Designing an antibody Fv against the OCT domain of Obg

The binder covers a mixed surface on the OCT domain of the GTPase Obg from Acetivibrio thermocellus: an acidic loop, a helix bearing aromatic and polar side chains, and a C-terminal stretch rich in acidic and hydrophobic residues.

Target sequence: YTAVEEEPFNIRKENGVFVVEGSWVQRLVRSVNFDNYESLQYFQRAIRRKGIVDALESMGINEGDTVRMYDLEFEYFR

Starting Fv: VH: QVQLVQSGAEVKKPGASVKVSCKAFGYTFLNHQMHWVRQAPGQGLEWVGWIRPADAKTNYAQKFQGRVTMTRDTSISTAYMELSRLRSDDTAVYYCARYAIMLFALDIWGQGTMVTVSS VL: DIQMTQSPSSVSASVGDRVTIACRASESVKDGLNWYQQRPGKAPQLLIYAASNLYSGVPSRFSGSGSGTDFTLTINSLQPEDFATYYCQQVLSSSWTFGGGTKLEIK

Structure prediction before any mutation:
């Protein structure tokens, strides 16, 4: 058995903020140009493919709640 | 509640400058670009530009390059737009609007500030 | 800059009607197209983002469609509060642009 697992991420709730961590997350945030529409669309697809959005939703995130990924903070919208 | 509150109406002469303020309430000011959009009387919406509060990076529409300066004071959660060398065709309502990064859209708008340029 | 052309510039309709408003981009904006509603004397409000996604709290009688250069906003069963001016906006380029607006008036 040699299946390669995806790099893990972790989500914790801290003072009402959903904090997402992991080396993959940090590299993603660093690589994305958040001022560019297509780059930001790539970011959204990447966190969805990784399962981060599903994990946030399973933890009960609501529209307008804050998500933090290292230096990036944004409000969740469905 | 999330809202943006803008400074009051201004009357200016041609050649002067105006500085409009926009104070943010109910959200983390650093997490959202602030956009400025103007609307001349009876006309459509015109994008002026944005400022990113975290690092003060700006992006201006080409039409306003050299005349507009956007700044912010993070200690009071306030963004500013200054337009210089005013002309009568700068008469407009100037809106600030919050950028929601996950929507690629302006989800919260200020009430608008009327700027009148007349001799 | 990417030019955004709206048609018609105005439309008259009755409560209960179905209305369709068009927006055309001078070059592809993919799905980077938003719709805003502006009631008389008020600031604009977000209706639709990314061509077809309804913003939170917007009634389901509003819908958006299209991609590339051609987009539509549809309002099913008009209500009295829907009489307003509607603006499309592209966000694909770093220089955002709005359409000229479509004024929806009561017949």
């Amino acid at each position: 058995y040699t299946a390669v697992e995806e790099e893990p991420f972790n989500i914790r709730k801290e003072n009402g903020v959903f904090v997402v961590e992991g080396s993959w997350v940090q590299r993603l945030v660093r690589s994305v140009n958040f001022d560019n529409y297509e780059s930001l669309q790539y970011f959204q697809r990447a966190i969805r493919r990784k399962g981060i959005v599903d994990a946030l939703e399973s933890m009960g995130i609501n529209e307008g709640d804050t998500v933090r990924m290292y230096d990036l903070e944004f409000e969740y919208f469905r | 509640q999330v809202q943006l509150v803008q400074s009051g109406a201004e009357v200016k002469k041609p050649g002067a400058s105006v500085k409009v303020s926009c104070k943010a309430f109910g959200y983390t000011f650093l997490n959202h670009q602030m956009h400025w959009v103007r609307q001349a009387p009876g006309q459509g919406l015109e994008w002026v530009g944005w400022i990113r509060p975290a690092d003060a990076k700006t992006n201006y529409a080409q039409k306003f390059q050299g005349r507009v300066t956007m700044t912010r004071d993070t200690s009071i959660s306030t963004a500013y737009m200054e337009l210089s060398r005013l002309r009568s065709d700068d008469t407009a309502v100037y809106y600030c609007a919050r950028y929601a990064i996950m929507l690629f859209a302006l989800d919260i708008w200020g009430q608008g500030t009327m700027v009148t340029v007349s001799s | 800059d990417i030019q955004m052309t709206q048609s018609p510039s105005s439309v008259s309709a009755s409560v209960g009607d179905r209305v369709t408003i068009a927006c055309r981009a001078s070059e592809s904006v993919k799905d980077g197209l938003n719709w805003y509603q502006q009631r008389p004397g008020k600031a604009p409000q977000l209706l639709i983002y990314a061509a077809s996604n309804l913003y939170s709290g917007v009634p389901s009688r509003f819908s958006g469609s299209g991609s590339g250069t051609d987009f539509t906003l549809t309002i099913n069963s008009l209500q009295p509060e829907d009489f307003a001016t509607y603006y499309c906006q592209q966000v694909l380029s770093s220089s955002w642009t709005f359409g000229g607006g479509t004024k929806l008036e009561i017949k």

Numbering runs sequentially along each chain, without an antibody numbering scheme. Initially, heavy-chain CDR-H2 faces target D35, CDR-H1 lies by target E73 and E75, and CDR-H3 spans target L40, Q44, F74 and F77. Light-chain loops cover target Y37 and E38.

All structures and outcomes here are computed, and none is experimentally confirmed. Each trial makes replacements in the incumbent, the best design so far, and they carry forward only if they improve on it.

1. Heavy-chain K57H + L103I + F104H makes the modelled interaction weaker. Position 57 loses its salt bridge to target D35, and histidine at 104 keeps target Y37 and L40 but loses Q41 and Q44. Either loss could matter, while position 103 still rests against target F77.

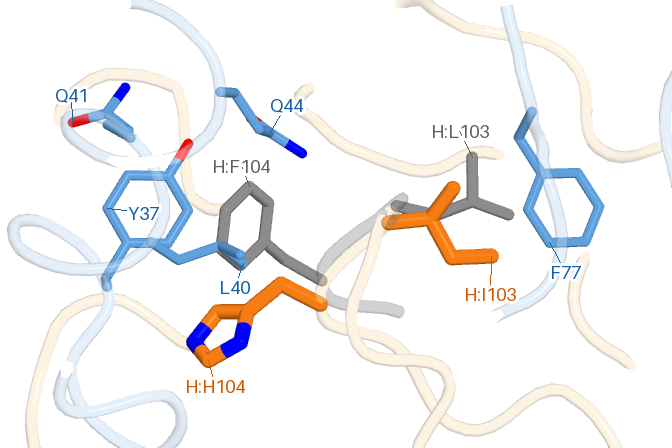
Heavy-chain F104H and L103I near target Y37, L40 and F77, with old side chains gray, new ones orange and target residues blue. Throughout, dashed lines are the polar contacts of just the one model drawn; only those that persist from model to model count as bonds in the text.

2. With heavy-chain F29S + M102W, the modelled interaction gets much stronger, and this becomes the incumbent. Serine hydrogen-bonds to the backbone of target E73, where phenylalanine had no lasting contact. Tryptophan keeps target Q44 and F74, adds I47 and F77, and hydrogen-bonds to the F77 backbone. Its broad ring and NH donor plausibly suit this patch, though either replacement could drive the gain.

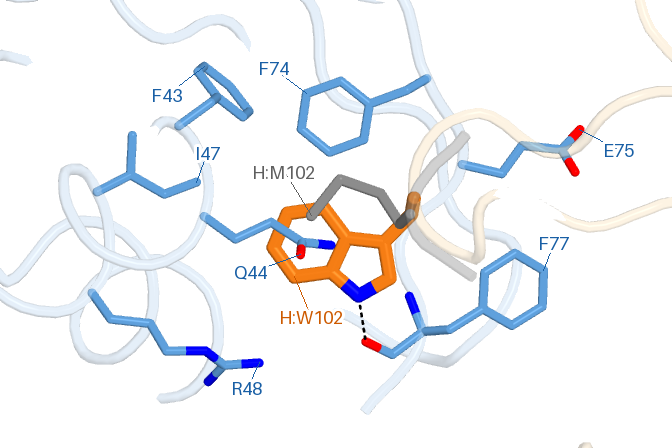
Heavy-chain M102W among target Q44, I47, F74 and F77.

3. Heavy-chain Y99L + W102L with light-chain G32A strengthens the modelled interaction slightly and is carried forward. Alanine adds packing against target Y37, and leucine at 102 trades target I47 and F77 for F43. Hydrogen bonds to the target backbone at F34 and F77 disappear, so the new nonpolar contacts may just outweigh the losses.

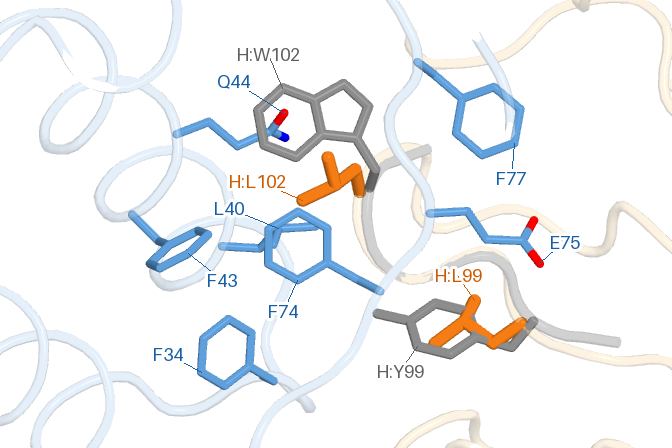
Heavy-chain W102L and Y99L near target F34, F43, F74 and F77.

4. Heavy-chain Q33Y + F104N with light-chain K30F leaves the modelled interaction much weaker. The old residues supply a hydrogen bond to target D35, packing around Y37 and L40, and a salt bridge to E38. The variant has no reliably predicted binding arrangement, so its contacts cannot be compared.

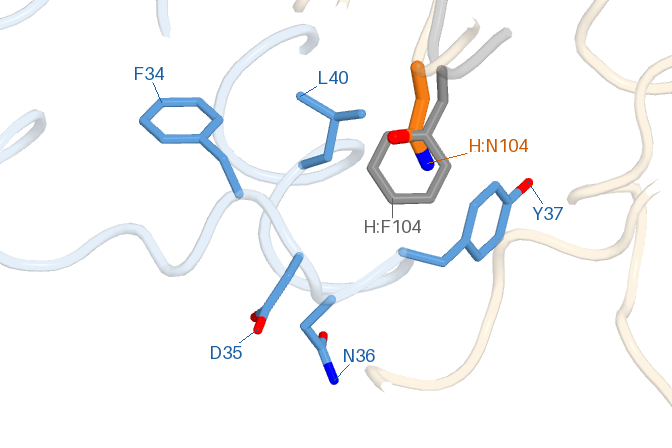
Heavy-chain F104N beside target D35, Y37 and L40.

5. After heavy-chain R52N + L102Q + F104M, the modelled interaction is much weaker. Neutral asparagine cannot keep arginine's salt bridge to target D35, and glutamine gives up target F43 and F74 while reaching F77. Methionine retains most of the packing at 104, making the other two likelier causes.

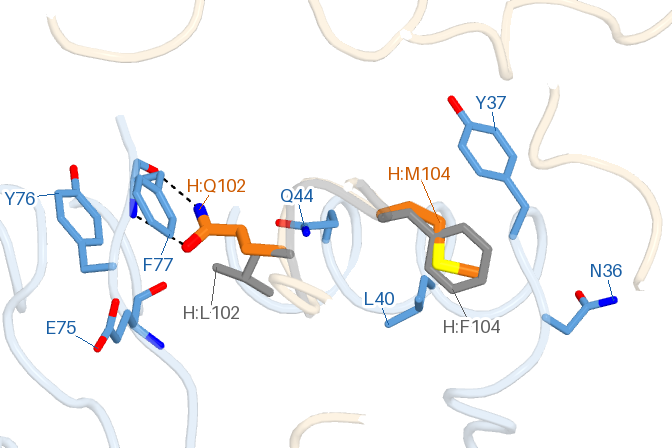
Heavy-chain L102Q and F104M near target Y37, L40, Q44 and F77.

6. Heavy-chain S29F + N31K with light-chain A32G weakens the modelled interaction. Both CDR-H1 positions lose hydrogen bonds to the backbone of target E73, and glycine only grazes target Y37. Lysine's new bond to the target D71 backbone apparently does not compensate.

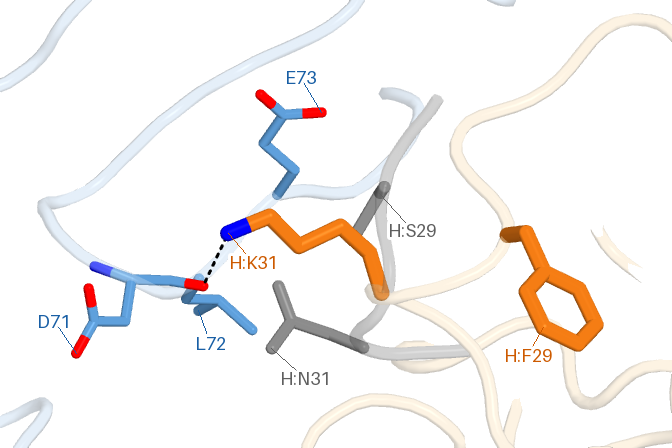
Heavy-chain N31K and S29F alongside target D71, L72 and E73.

7. Heavy-chain S29N + F104Y with light-chain A32G leaves the modelled interaction about the same, so the incumbent stays. Asparagine reproduces serine's contacts with target E73. Tyrosine keeps target Y37 and L40 and adds a hydrogen bond to the D35 backbone, perhaps offsetting the lost alanine packing and a lost salt bridge to target E75.

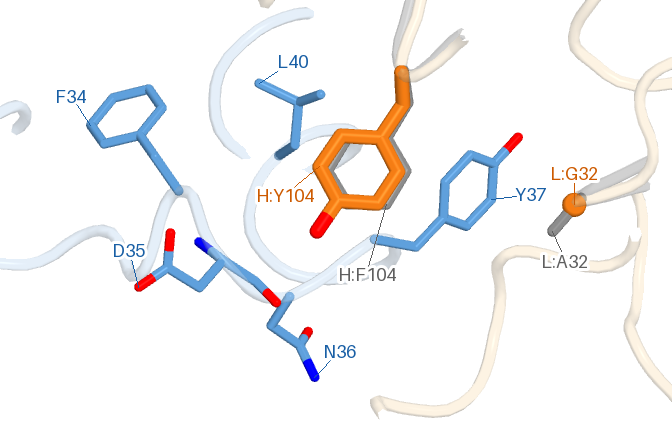
Heavy-chain F104Y and light-chain A32G near target D35, Y37 and L40.

8. With heavy-chain R98Y + L102M + F104V, the modelled interaction hardly changes. The salt bridge to target E75 goes, and the smaller valine reaches only target Y37. Methionine picks up target L40, which, along with new CDR-H1 contacts, may balance those losses.

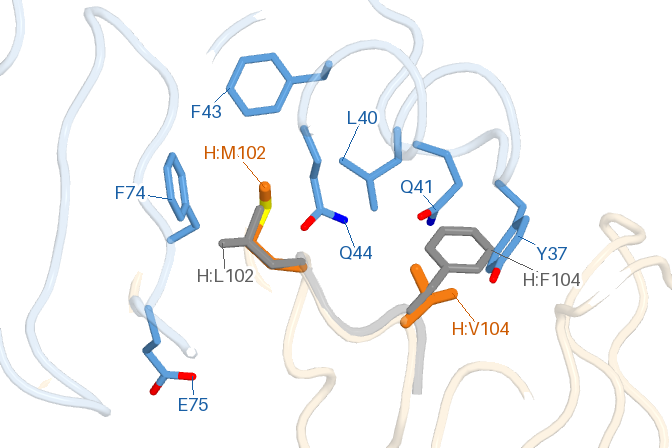
Heavy-chain L102M and F104V among target Y37, L40, F43 and F74.

9. Heavy-chain L103F with light-chain D31V makes the modelled interaction much weaker. Either side chain at 103 lies against target F77, but valine loses aspartate's hydrogen bond and packing with target Y37. That points toward the light-chain replacement, although a cost from the bulkier ring cannot be excluded.

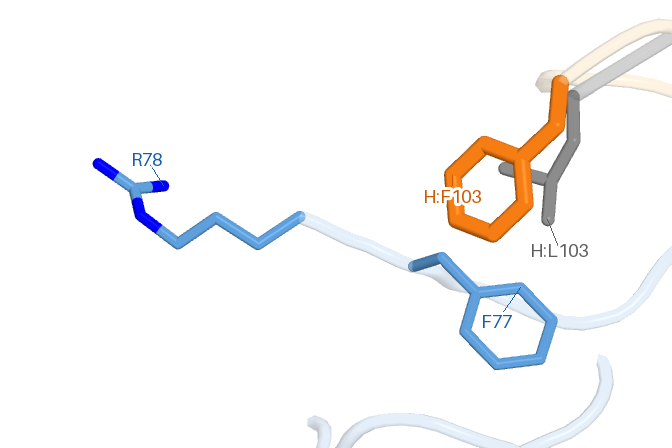
Heavy-chain L103F beside target F77 and R78.

10. Heavy-chain T28Y + I101F holds the modelled interaction roughly level. Phenylalanine extends the contact at 101 from target F74 to F34, L40 and L72, while tyrosine finds no stable partner. Packing against target E73 and Y37 is lost elsewhere, possibly cancelling the gain.

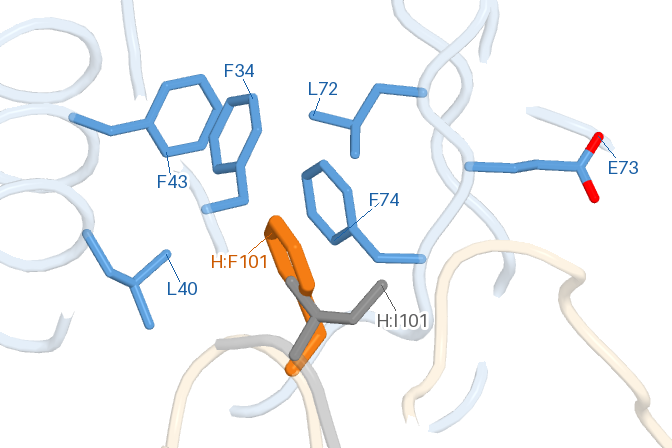
Heavy-chain I101F among target F34, L40, L72 and F74.

11. Under heavy-chain R52Y + L102V + F104H, the modelled interaction weakens sharply. Position 52 again loses its salt bridge to target D35, and the shorter valine no longer packs against target F43 or Q44. Histidine keeps most contacts at 104. Together with trial 5, this suggests the arginine matters, though neither trial isolates it.

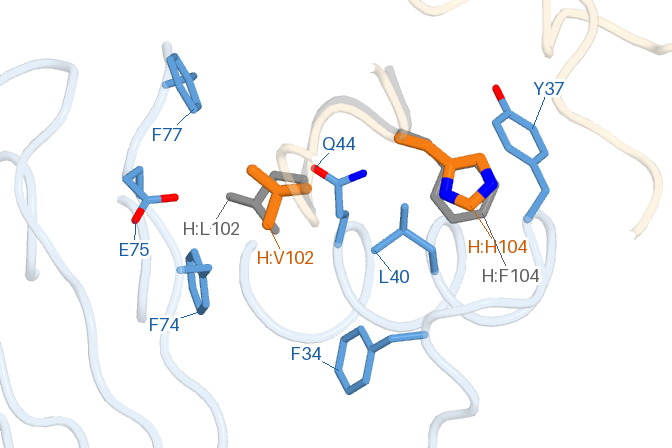
Heavy-chain L102V and F104H near target Y37, L40, Q44 and F74.

12. Heavy-chain N31K + F104Y with light-chain K30G gives a weaker modelled interaction. Glycine removes the salt bridge to target E38, and CDR-H1 loses its bonds to the target E73 backbone. Since trial 7 tolerates the tyrosine and trial 8 the loss of that bridge, suspicion falls on heavy-chain N31K.

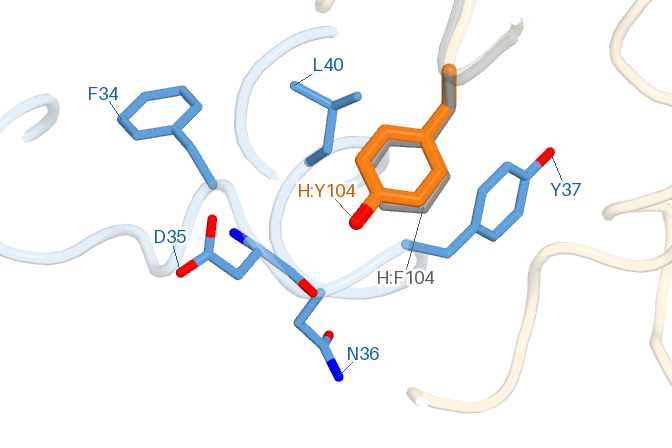
Heavy-chain F104Y beside target D35, Y37 and L40.

13. Heavy-chain S29H + Q33V + L102Y has little effect on the modelled interaction. Positions 29 and 33 lose hydrogen bonds to target E73 and D35, while tyrosine exchanges target F43 for F77. New bonds from heavy-chain N31 and H32 to target E73 and E75 may make up the difference.

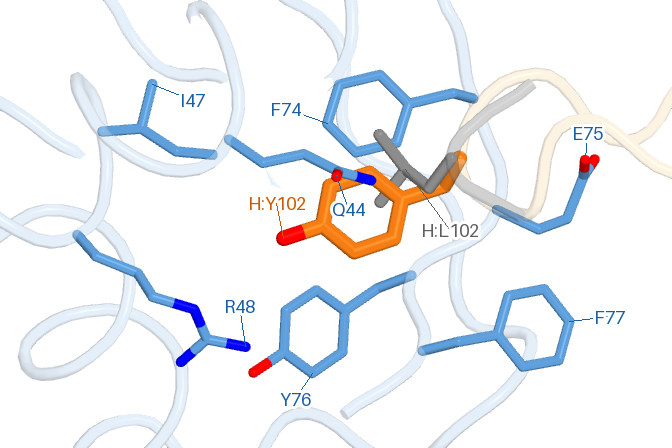
Heavy-chain L102Y near target Q44, F74 and F77.

14. With heavy-chain L102E and light-chain D31G + A32G, the modelled interaction gets weaker. Glutamate puts a charge beside target F74 and F77, near the acidic E75. The glycines strip side-chain contacts from target Y37, leaving a backbone hydrogen bond. Both effects plausibly contribute.

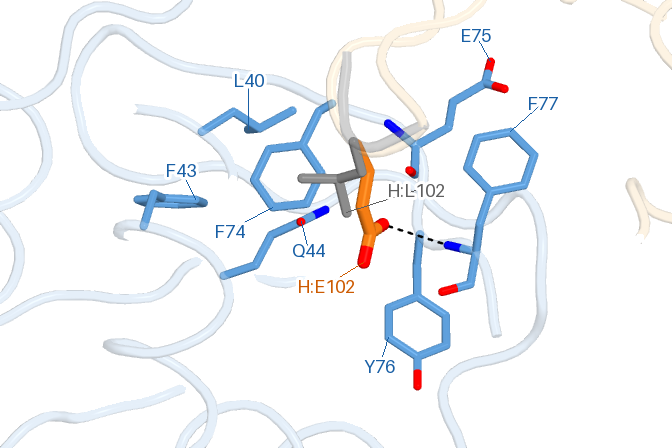
Heavy-chain L102E among target Q44, F74, E75 and F77.

15. Heavy-chain T28F + L102W with light-chain A32G makes the modelled interaction stronger and becomes the incumbent. Tryptophan gives up target F43 but gains I47, Y76, F77 and a hydrogen bond to the F77 backbone. Glycine loses packing against target Y37, while light-chain D31 regains a bond to target Q41. Tryptophan is a plausible contributor, but trial 3 improves slightly with the reverse replacements at 102 and 32. Heavy-chain F28 makes no persistent contact, so any part it plays is unexplained.

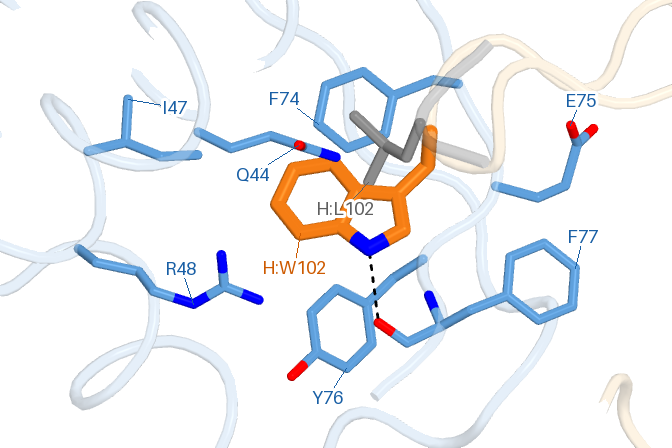
Heavy-chain L102W among target Q44, I47, F74, Y76 and F77.

16. Heavy-chain H32Q + W102E with light-chain D31G weakens the modelled interaction greatly. Glutamate keeps the hydrogen bonds to target Q44 and F77 but packs only against F74, suggesting that those bonds cannot substitute for nonpolar coverage. Glycine also loses side-chain bonds to target Y37 and Q41. Heavy-chain position 32 is peripheral either way.

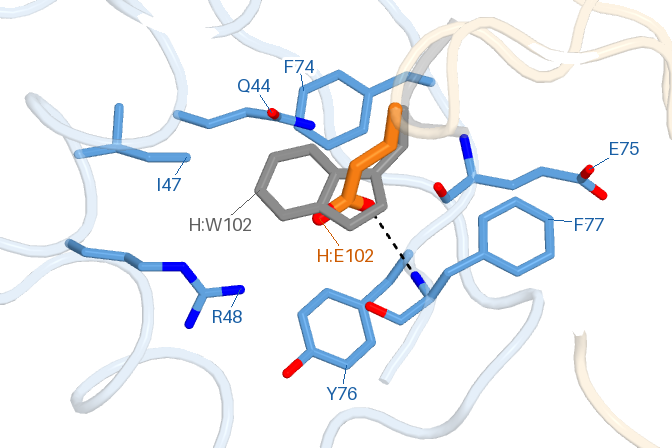
Heavy-chain W102E near target Q44, I47, F74 and F77.

17. Heavy-chain R98I with light-chain L92K leaves the modelled interaction essentially unchanged, and the incumbent stays. Isoleucine drops the salt bridge to target E75 while lysine forms one with target E38, possibly an even trade.

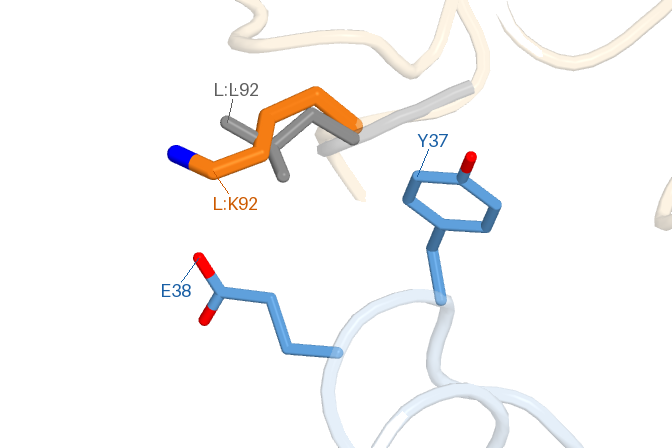
Light-chain L92K beside target Y37 and E38.

The best design comes from trial 15, with a confidently predicted interface and a much stronger modelled interaction than the start. It carries heavy-chain T28F + F29S + Y99L + M102W and the original light chain.

Final Fv: VH: QVQLVQSGAEVKKPGASVKVSCKAFGYFSLNHQMHWVRQAPGQGLEWVGWIRPADAKTNYAQKFQGRVTMTRDTSISTAYMELSRLRSDDTAVYYCARLAIWLFALDIWGQGTMVTVSS VL: DIQMTQSPSSVSASVGDRVTIACRASESVKDGLNWYQQRPGKAPQLLIYAASNLYSGVPSRFSGSGSGTDFTLTINSLQPEDFATYYCQQVLSSSWTFGGGTKLEIK

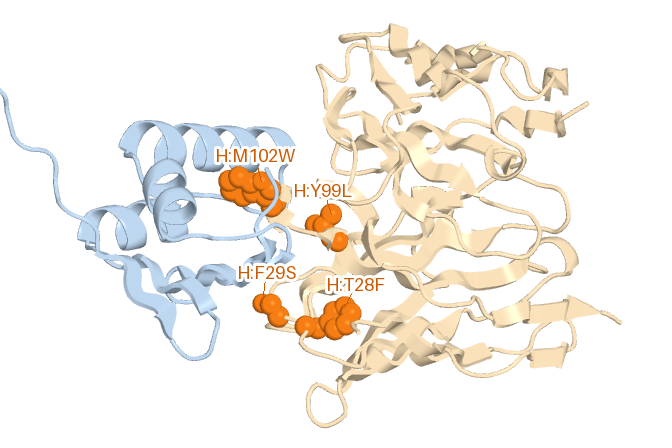
The final complex, with the target pale blue, the binder pale orange and side chains that differ from the start shown as orange spheres.

The predictions favor a sizeable hydrophobic or aromatic side chain at heavy-chain 102, against target Q44, F74 and their neighbours. Tryptophan features in both clear gains, and leucine, methionine and tyrosine are tolerated, whereas glutamate, glutamine and valine appear only in designs predicted to be weaker. At heavy-chain 104, phenylalanine covers target Y37 and L40. Tyrosine and valine can be accommodated there, while histidine, asparagine and methionine occur only in losing combinations.

Around that core, the predictions favor positive heavy-chain R52 and K57 at target D35, hydrogen-bonding light-chain D31 at target Y37 and Q41, and heavy-chain L103 against target F77. Small polar residues at heavy-chain 29 and 31 appear to suit the strand around target E73, while the salt bridge to target E75 looks negotiable. Because every trial combines replacements, these preferences remain inferences. They argue against removing the positive charges at target D35, stripping light-chain contacts from target Y37, placing lysine at heavy-chain 31, or putting an acid against the target's aromatic patch.